Q: The target is a DUF2917 domain-containing protein from Neisseriales, possibly just one domain of it: MNTQLSLTPNEVIRLPTGSRWECVGGIGWLTQHGQDVKLRCGFAIDITDPAGAVVEAMGGALQLRLSDSAPVAFGRLIESRRRLA

The starting antibody Fv, numbered sequentially along each chain, is: VH: QVQLVQSGGEVKKPGASVKVSCKASGYTSTGYDISWVRQAPGQGLEWMGWIDTNSGDTKYAQKVQGRVSMTIDTHTSTANMELRSLRSDDTAVYYCAKIKGIGGGIYLNYAFDVWGQGTTVTVSS VL: DVVMTQSPLSLPVTLGQPASISCRSSQSLRTPNGNNILSWFQQRPGQSPRRLIYKASNRASGVPDRFSGSGSGTDFTLKISRVEAEDVGVYYCMQVLHYPPTFGGGTKVEIK

Here is the predicted structure of the unmutated complex.
Amino acid sequence: MNTQLSLTPNEVIRLPTGSRWECVGGIGWLTQHGQDVKLRCGFAIDITDPAGAVVEAMGGALQLRLSDSAPVAFGRLIESRRRLA
Amino acid sequence: QVQLVQSGGEVKKPGASVKVSCKASGYTSTGYDISWVRQAPGQGLEWMGWIDTNSGDTKYAQKVQGRVSMTIDTHTSTANMELRSLRSDDTAVYYCAKIKGIGGGIYLNYAFDVWGQGTTVTVSS
Amino acid sequence: DVVMTQSPLSLPVTLGQPASISCRSSQSLRTPNGNNILSWFQQRPGQSPRRLIYKASNRASGVPDRFSGSGSGTDFTLKISRVEAEDVGVYYCMQVLHYPPTFGGGTKVEIK
Repeated sequence: MNTQLSLTPNEVIRLPTGSRWECVGGIGWLTQHGQDVKLRCGFAIDITDPAGAVVEAMGGALQLRLSDSAPVAFGRLIESRRRLA
Repeated sequence: QVQLVQSGGEVKKPGASVKVSCKASGYTSTGYDISWVRQAPGQGLEWMGWIDTNSGDTKYAQKVQGRVSMTIDTHTSTANMELRSLRSDDTAVYYCAKIKGIGGGIYLNYAFDVWGQGTTVTVSS
Repeated sequence: DVVMTQSPLSLPVTLGQPASISCRSSQSLRTPNGNNILSWFQQRPGQSPRRLIYKASNRASGVPDRFSGSGSGTDFTLKISRVEAEDVGVYYCMQVLHYPPTFGGGTKVEIK
């Protein structure tokens, strides 16, 4: 089982390229490749920007879990829309 | 409480290499990065690169790319920075500084919250 | 790279009087949540840098309340409400939101 992190709305974290993260609590606001993505609880995202991704918590605390890497058979499990309000 | 303790100052000739160590003492969280910053006499701060202490992954500033190697010994909690092919303009105080991290992520709010005491490297013929 | 421009380069002040230091970044340091990822550091003569302010306006632990930070986006200010002798040194702004991390050129505060 993988590393979990918690992020308050006052905290900002950069997640490393090549990693995959699942939202297990709260809602995340994630920016990579110049695009903003709302990461909802139960969804995961692959960090593909070479500079990493900048993440903040929306509203309340955000809980993220680092997913085990698997060979890329299924691609990403998420995501959704960018620039969501 | 974390402290960063660096190795002693060194005098080197042009063309030589120098290795500066930075040991984290006291209790540390499970994840952090070490950044290296140098300061030439009378000059400002210049970022040189950082190393993820968990994975060993590095990123180097373009100006020193190809001449610098950063490593971590997790058993001793000691980061090392080696700068090769020294020139007189590499004369500087070299600092290590901590960035809070976990799982490869870096908390930007807490960047450079703890600094080492500095290591003076003098390059002269 | 994000350029961090400080002014003034040298700031002579009278003890007990206020001091104000400006920092401008070439790119916005504001996140979508409105956090401004800008830090201020103090370097006393002969010492390593010490973090004073993070997120533009938050004092680091142990920093006296005479230090305050303000600003957003690309324009930031560090103020010392009442300069004391121990405040002599060079002050740097820094950003880490954009890769690579970059520092301002520094502002030397000295007592006149």

A: Every structure and every effect on binding described here comes from computation, not measurement.

Q: What does heavy-chain I102→H/G103→T do in the first round?

A: Predicted affinity is essentially unchanged, so the starting design remains the reference. In CDR-H3, histidine rests on target L5 as isoleucine did, and threonine packs against target W21 and L66, which glycine only grazed. Meanwhile, heavy-chain Y110 stops packing on target E11.

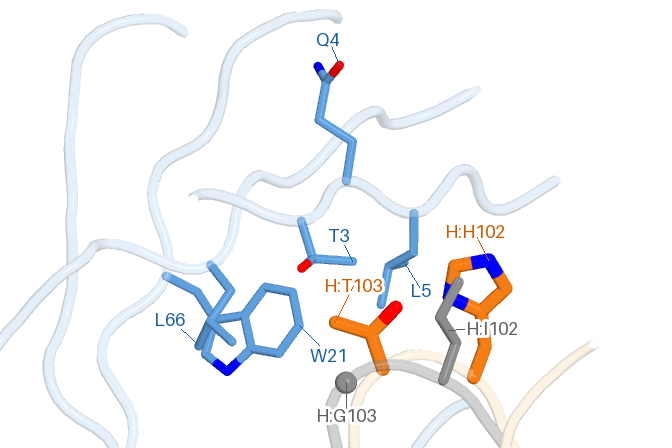
Heavy-chain I102→H/G103→T near target L5, W21 and L66, with old side chains gray, new ones orange and target residues blue. The close-ups each come from a single predicted structure, whose polar contacts are dashed; the text counts only contacts that most of the models share.

Q: What about heavy-chain I102→S/G105→L/Y107→N/L108→V?

A: It is expected to be a far weaker binder. The complex cannot be modelled reliably, so only the old contacts offer clues. Y107 lay against target L7, E11 and I13, and L108 against target V12 and R14. Smaller side chains may leave that surface poorly covered.

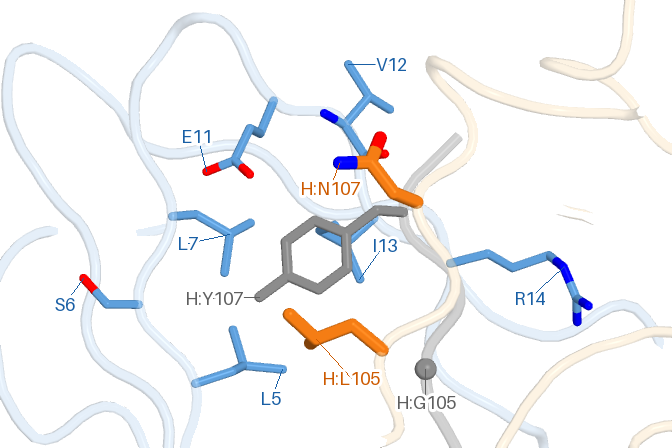
Heavy-chain Y107→N and G105→L beside target L5 to L7 and E11 to R14.

Q: And heavy-chain D57→T, in CDR-H2?

A: It performs about the same in silico and is not kept. Neither residue makes lasting contact with the target.

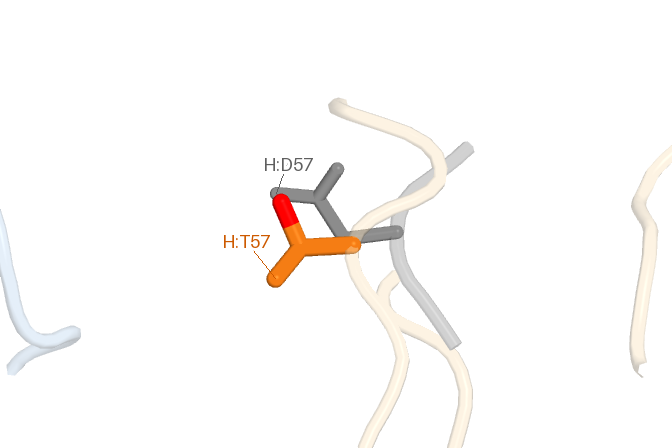
Heavy-chain D57→T, with no target residue near enough to draw.

Q: How does light-chain N33→Q/V96→P fare?

A: The pair is predicted to boost binding greatly and becomes the reference. In CDR-L1, glutamine keeps the packing and backbone hydrogen bond with target E56 but loses the bond to target A57. In CDR-L3, proline gives up a backbone bond to target R14, and heavy-chain Y107 also comes away from target L7. These losses do not explain the gain. Proline might stiffen its loop usefully, but neither replacement is tested alone.

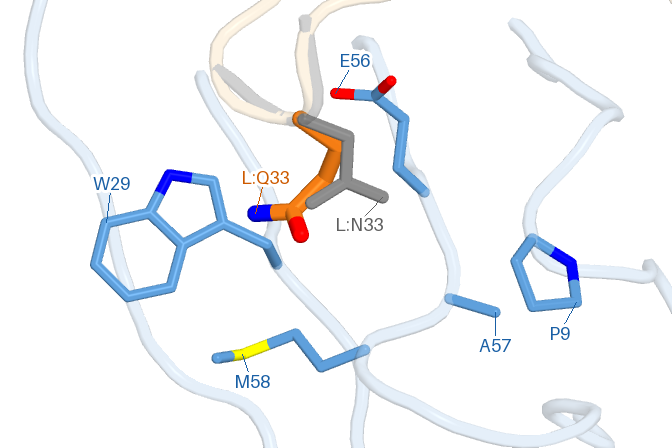
Light-chain N33→Q near target W29, E56, A57 and M58.

Q: What comes of heavy-chain Y107→L/L108→I/N109→T with light-chain L97→R?

A: Predicted affinity falls, and the reference stands. The backbone bonds to target V12 and R14 survive, but leucine cannot repeat Y107's hydrogen bond to target S6. Packing is also lost between heavy-chain 108 and target R14, heavy-chain 109 and target E11, and light-chain 97 and target V54. New contacts, including those with target M58 and A51, apparently do not compensate.

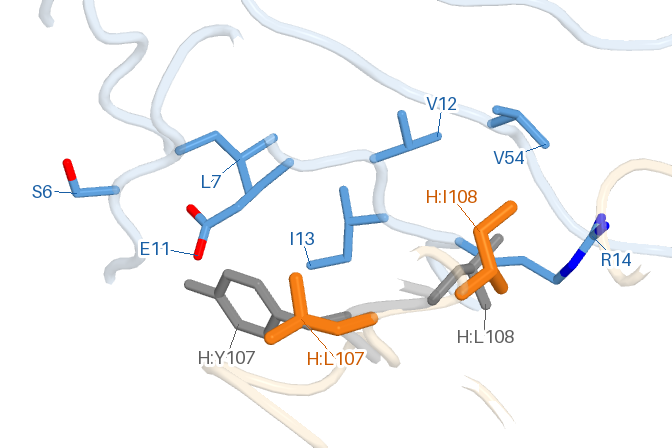
Heavy-chain Y107→L/L108→I near target S6, E11, I13, R14 and V54.

Q: And heavy-chain G105→Q/Y107→N/Y110→H with light-chain H98→E?

A: This underperforms heavily in silico, with no dependable binding geometry. Both tyrosines had packed on target E11, and Y110 also hydrogen-bonded to it. Removing them together may be costly, though the other replacements could contribute.

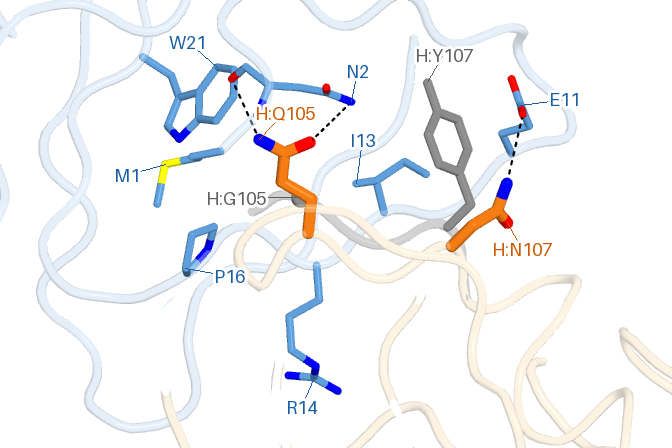
Heavy-chain G105→Q/Y107→N near target E11, I13, R14, P16 and W21.

Q: What happens with heavy-chain K59→V/N109→H/Y110→K and light-chain I37→W?

A: They are predicted to impair binding severely, and the antibody's placement becomes uncertain. N109, Y110 and I37 had gathered around target E11 and V12, where a bulky tryptophan might not fit.

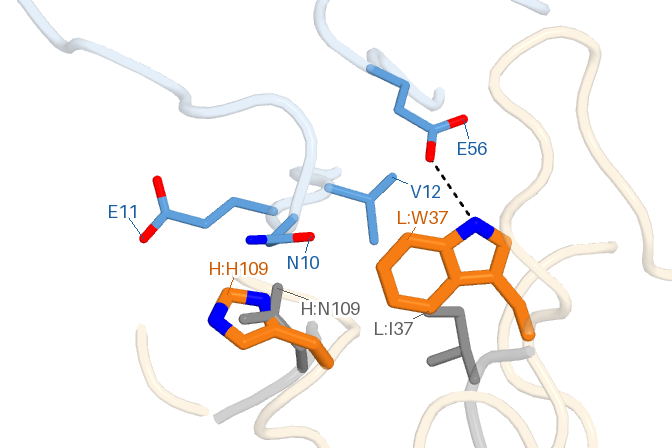
Heavy-chain N109→H and light-chain I37→W near target N10, E11, V12 and E56.

Q: What does heavy-chain N109→D do alone?

A: Predicted affinity drops sharply. Asparagine packed on target E11 and hydrogen-bonded to the backbone of target V12, whereas aspartate only brushes this loop. Light-chain N35 also loses its bond to target P9, and light-chain K55 its packing on target N10. A negative charge beside E11 may be unfavorable in this setting.

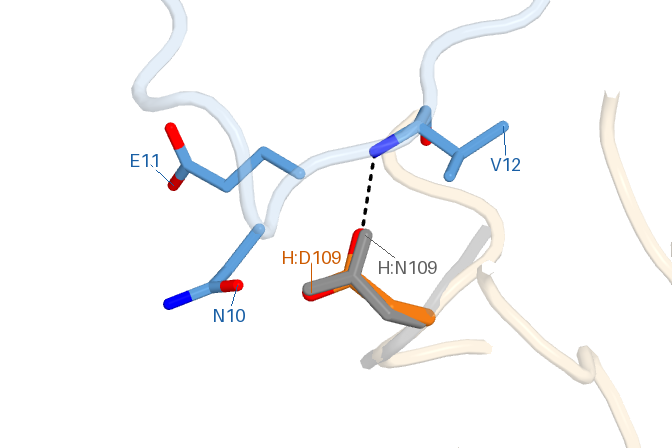
Heavy-chain N109→D beside target N10, E11 and V12.

Q: And heavy-chain Y110→G?

A: A much weaker binder is expected. Glycine replaces neither the packing nor the hydrogen bond with target E11, and heavy-chain Y107 loses its bond to target S6. This suggests that Y110 both holds the target and supports CDR-H3.

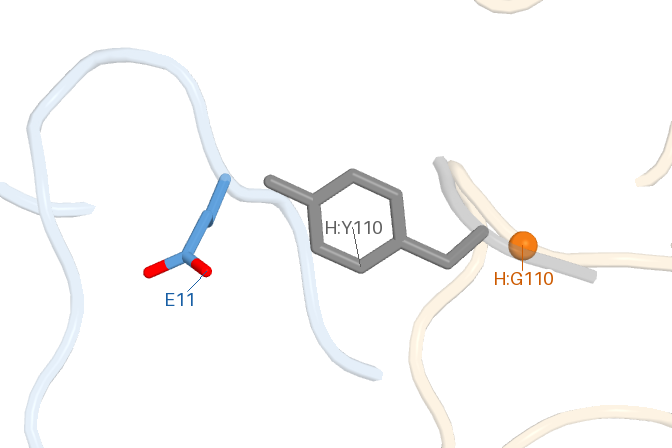
Heavy-chain Y110→G beside target E11.

Q: What about heavy-chain G103→L/G105→V/Y110→Q with light-chain Q33→N?

A: The combination is predicted to diminish binding. Leucine packs on target T3 and W21, valine nestles among target L5, I13, L15 and W21, and asparagine regains the bond to target A57. However, glutamine fails to hold target E11, and heavy-chain I102, Y107 and N109 each lose a contact. Removing Y110 plausibly outweighs the added hydrophobic packing.

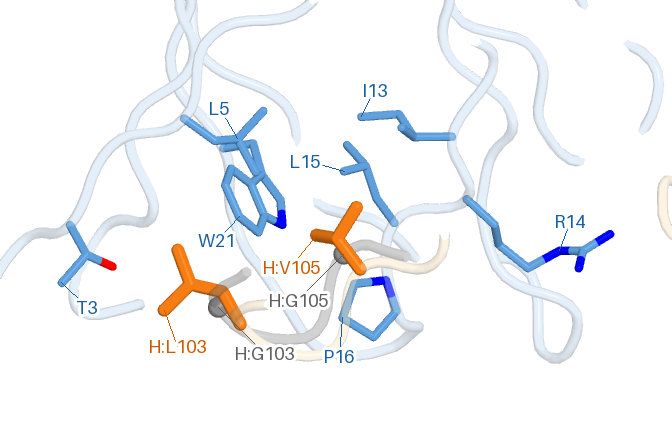
Heavy-chain G103→L/G105→V near target T3, L5, I13, L15 and W21.

Q: How does heavy-chain G104→A/Y110→L turn out?

A: It underperforms by a wide margin in silico. Alanine adds packing on target P16, but leucine makes no stable contact with target E11. Heavy-chain Y107 again loses target S6, and N109 stops packing on E11. Hydrophobic bulk alone seems a poor substitute for tyrosine.

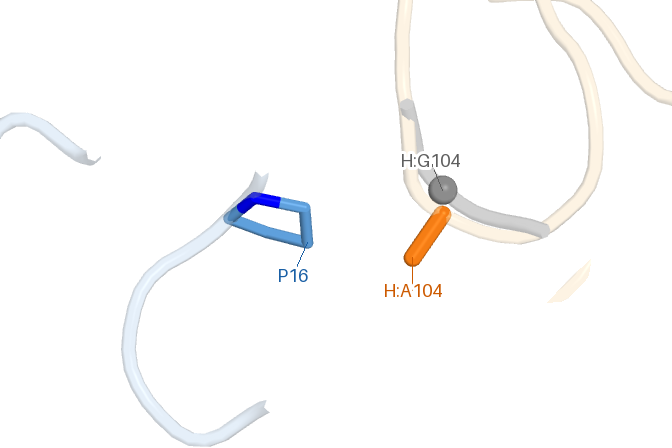
Heavy-chain G104→A beside target P16.

Q: And heavy-chain K59→R/Y110→D with light-chain Q33→P/L97→Y?

A: Predicted affinity falls steeply, and no trustworthy complex emerges. Aspartate would put a negative charge where Y110 met target E11, and proline could distort the backbone that bonded to target E56. Neither can be singled out.

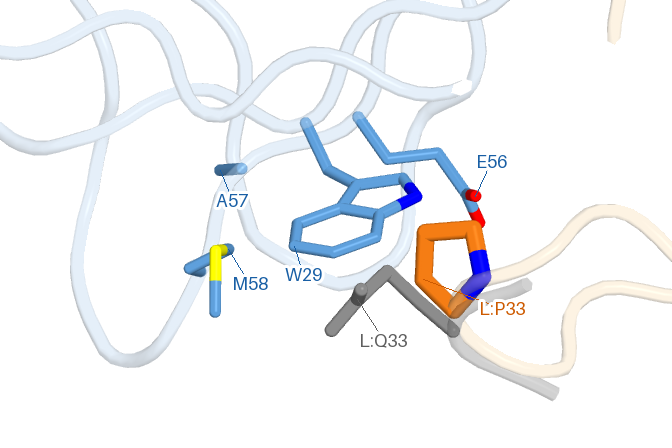
Light-chain Q33→P, overlaid on the reference's pose, near target W29, E56, A57 and M58.

Q: What follows from heavy-chain G105→F/Y107→L/N109→A with light-chain G34→A?

A: Binding is predicted to be greatly diminished, with the docking unresolved. G105 sat close to target L5, W21 and the I13 to P16 stretch, where phenylalanine may be too large. The polar side chains of Y107 and N109 disappear too.

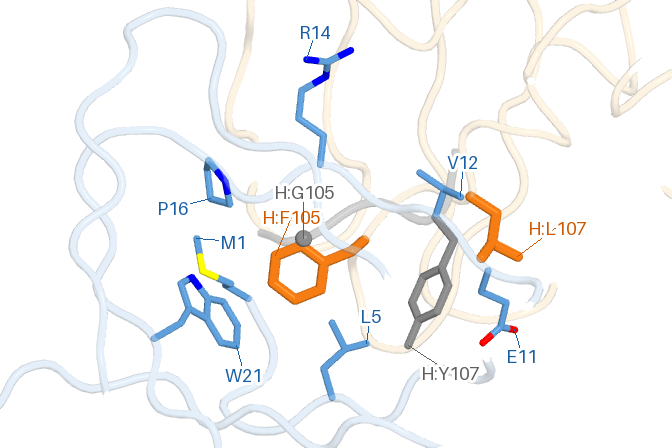
Heavy-chain G105→F/Y107→L near target L5, E11, R14, P16 and W21.

Q: And heavy-chain G105→V/Y107→N/N109→D with light-chain Q33→R?

A: This is expected to bind far more weakly, and its modelled position is unreliable. Valine at 105 was accommodated earlier, so suspicion falls more on losing Y107's ring, on the aspartate near target E11, or on the arginine.

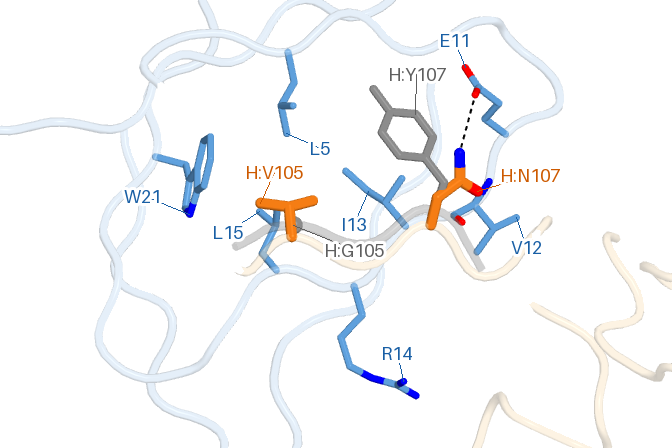
Heavy-chain G105→V/Y107→N near target L5, E11, I13, L15 and W21.

Q: What does heavy-chain T53→P do?

A: It outperforms the reference in silico and takes its place. Neither residue at this CDR-H2 position has a persistent target contact, so the effect is presumably indirect, perhaps through proline restricting the loop's shape.

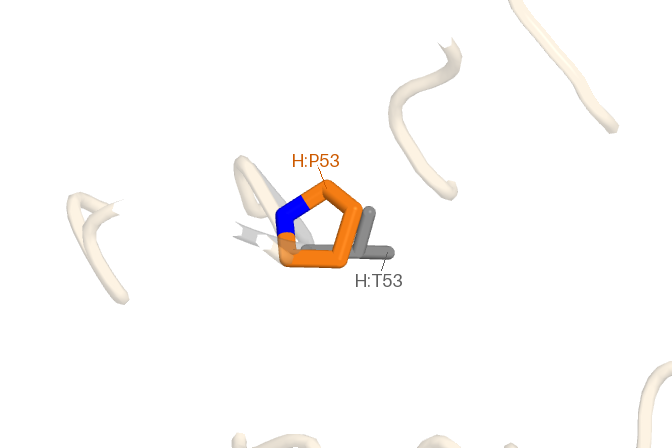
Heavy-chain T53→P, with no target residue within drawing range.

Q: What about heavy-chain D33→F/G103→L/N109→D with light-chain Q33→N?

A: The set is predicted to improve binding and becomes the new reference. Leucine packs against target T3, Q4 and W21, in a region glycine only skimmed, and light-chain N33 restores the bond to target A57. Phenylalanine, in CDR-H1, makes no regular target contact. Heavy-chain D109 loses contacts with target N10 and E11 but this time keeps the bond to target V12, so its earlier cost may depend on context or be offset here. No single replacement can be credited.

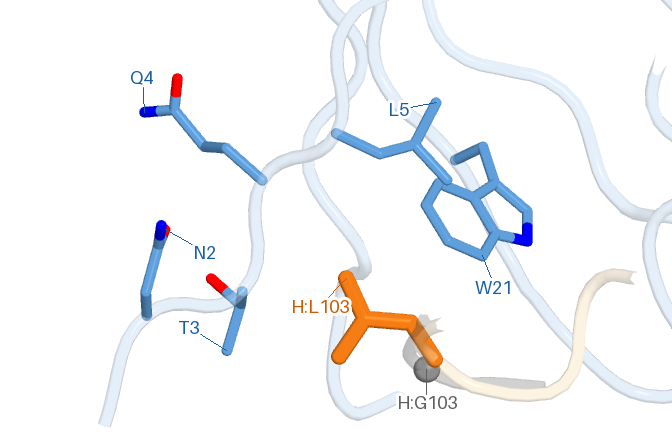
Heavy-chain G103→L near target T3, Q4, L5 and W21.

Q: And heavy-chain K59→I?

A: Predicted affinity holds about steady, and lysine stays. Isoleucine gives up the hydrogen bond to the backbone of target P50, which therefore seems dispensable.

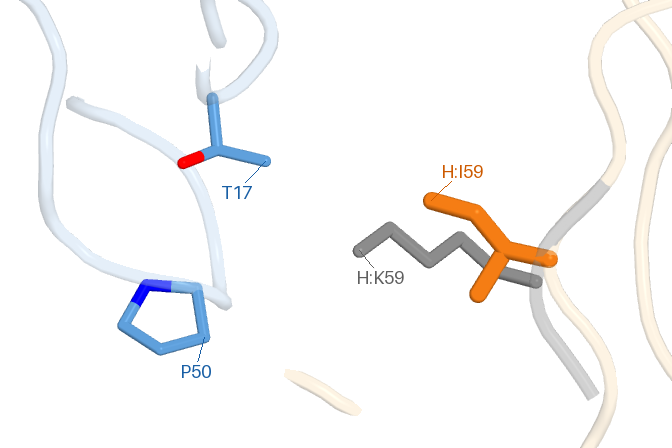
Heavy-chain K59→I near target T17 and P50.

Q: How does light-chain T31→P fare?

A: It is expected to be a weaker binder and is dropped. Proline still packs on target E56 but lacks threonine's hydroxyl to hydrogen-bond with it, and light-chain N35 loses its own bond to E56. That carboxylate appears to need polar partners.

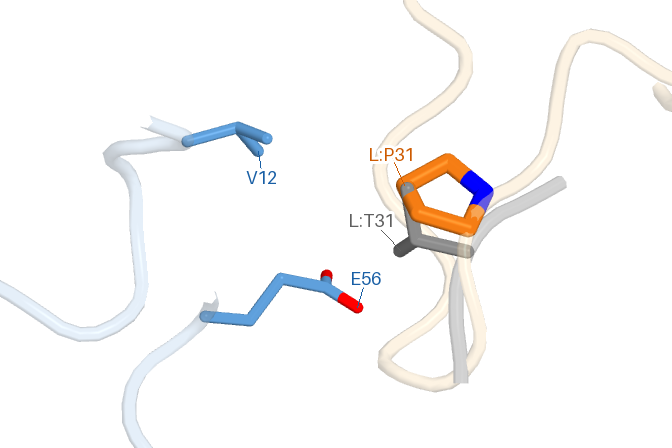
Light-chain T31→P near target V12 and E56.

Q: Which design comes out best overall?

A: The one carrying heavy-chain D33→F/T53→P/G103→L/N109→D and light-chain V96→P, with light-chain 33 back to asparagine. It is predicted to bind far better than the start, with a confidently modelled interface. Its sequence is: VH: QVQLVQSGGEVKKPGASVKVSCKASGYTSTGYFISWVRQAPGQGLEWMGWIDPNSGDTKYAQKVQGRVSMTIDTHTSTANMELRSLRSDDTAVYYCAKIKGILGGIYLDYAFDVWGQGTTVTVSS VL: DVVMTQSPLSLPVTLGQPASISCRSSQSLRTPNGNNILSWFQQRPGQSPRRLIYKASNRASGVPDRFSGSGSGTDFTLKISRVEAEDVGVYYCMQPLHYPPTFGGGTKVEIK

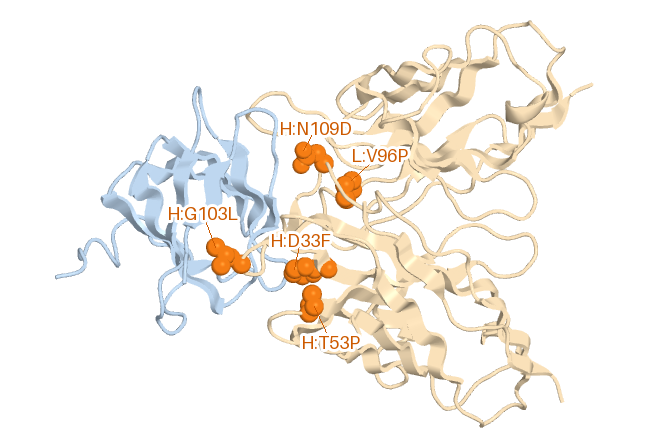
The final complex, with the target pale blue, the binder pale orange and side chains that differ from the start as orange spheres.

Q: What does this target want from a binder?

A: The predictions favor a CDR-H3 lying along target E11 to R14, with heavy-chain I106 and L108 pairing backbone to backbone with target R14 and V12. They favor tyrosine at heavy-chain 107, covering target L7, E11 and I13, although it is only ever replaced alongside other residues. Tyrosine is also preferred at heavy-chain 110: every variant without it does worse, even though its E11 contact is not evident in the final model. Leucine at heavy-chain 103 fits against target W21, and I102 covers target L5.

On the light chain, the models favor small polar side chains at 31, 33 and 35 around target E56, with nonpolar P32, I37 and L97 against target W29, V12 and V54. Proline is favored at heavy-chain 53, and possibly at light-chain 96, without any new contact of its own.

The predictions argue against stripping hydrogen-bond donors from around target E56, introducing heavy-chain D109 by itself, or replacing several of the residues that grip target E11 and V12 at once.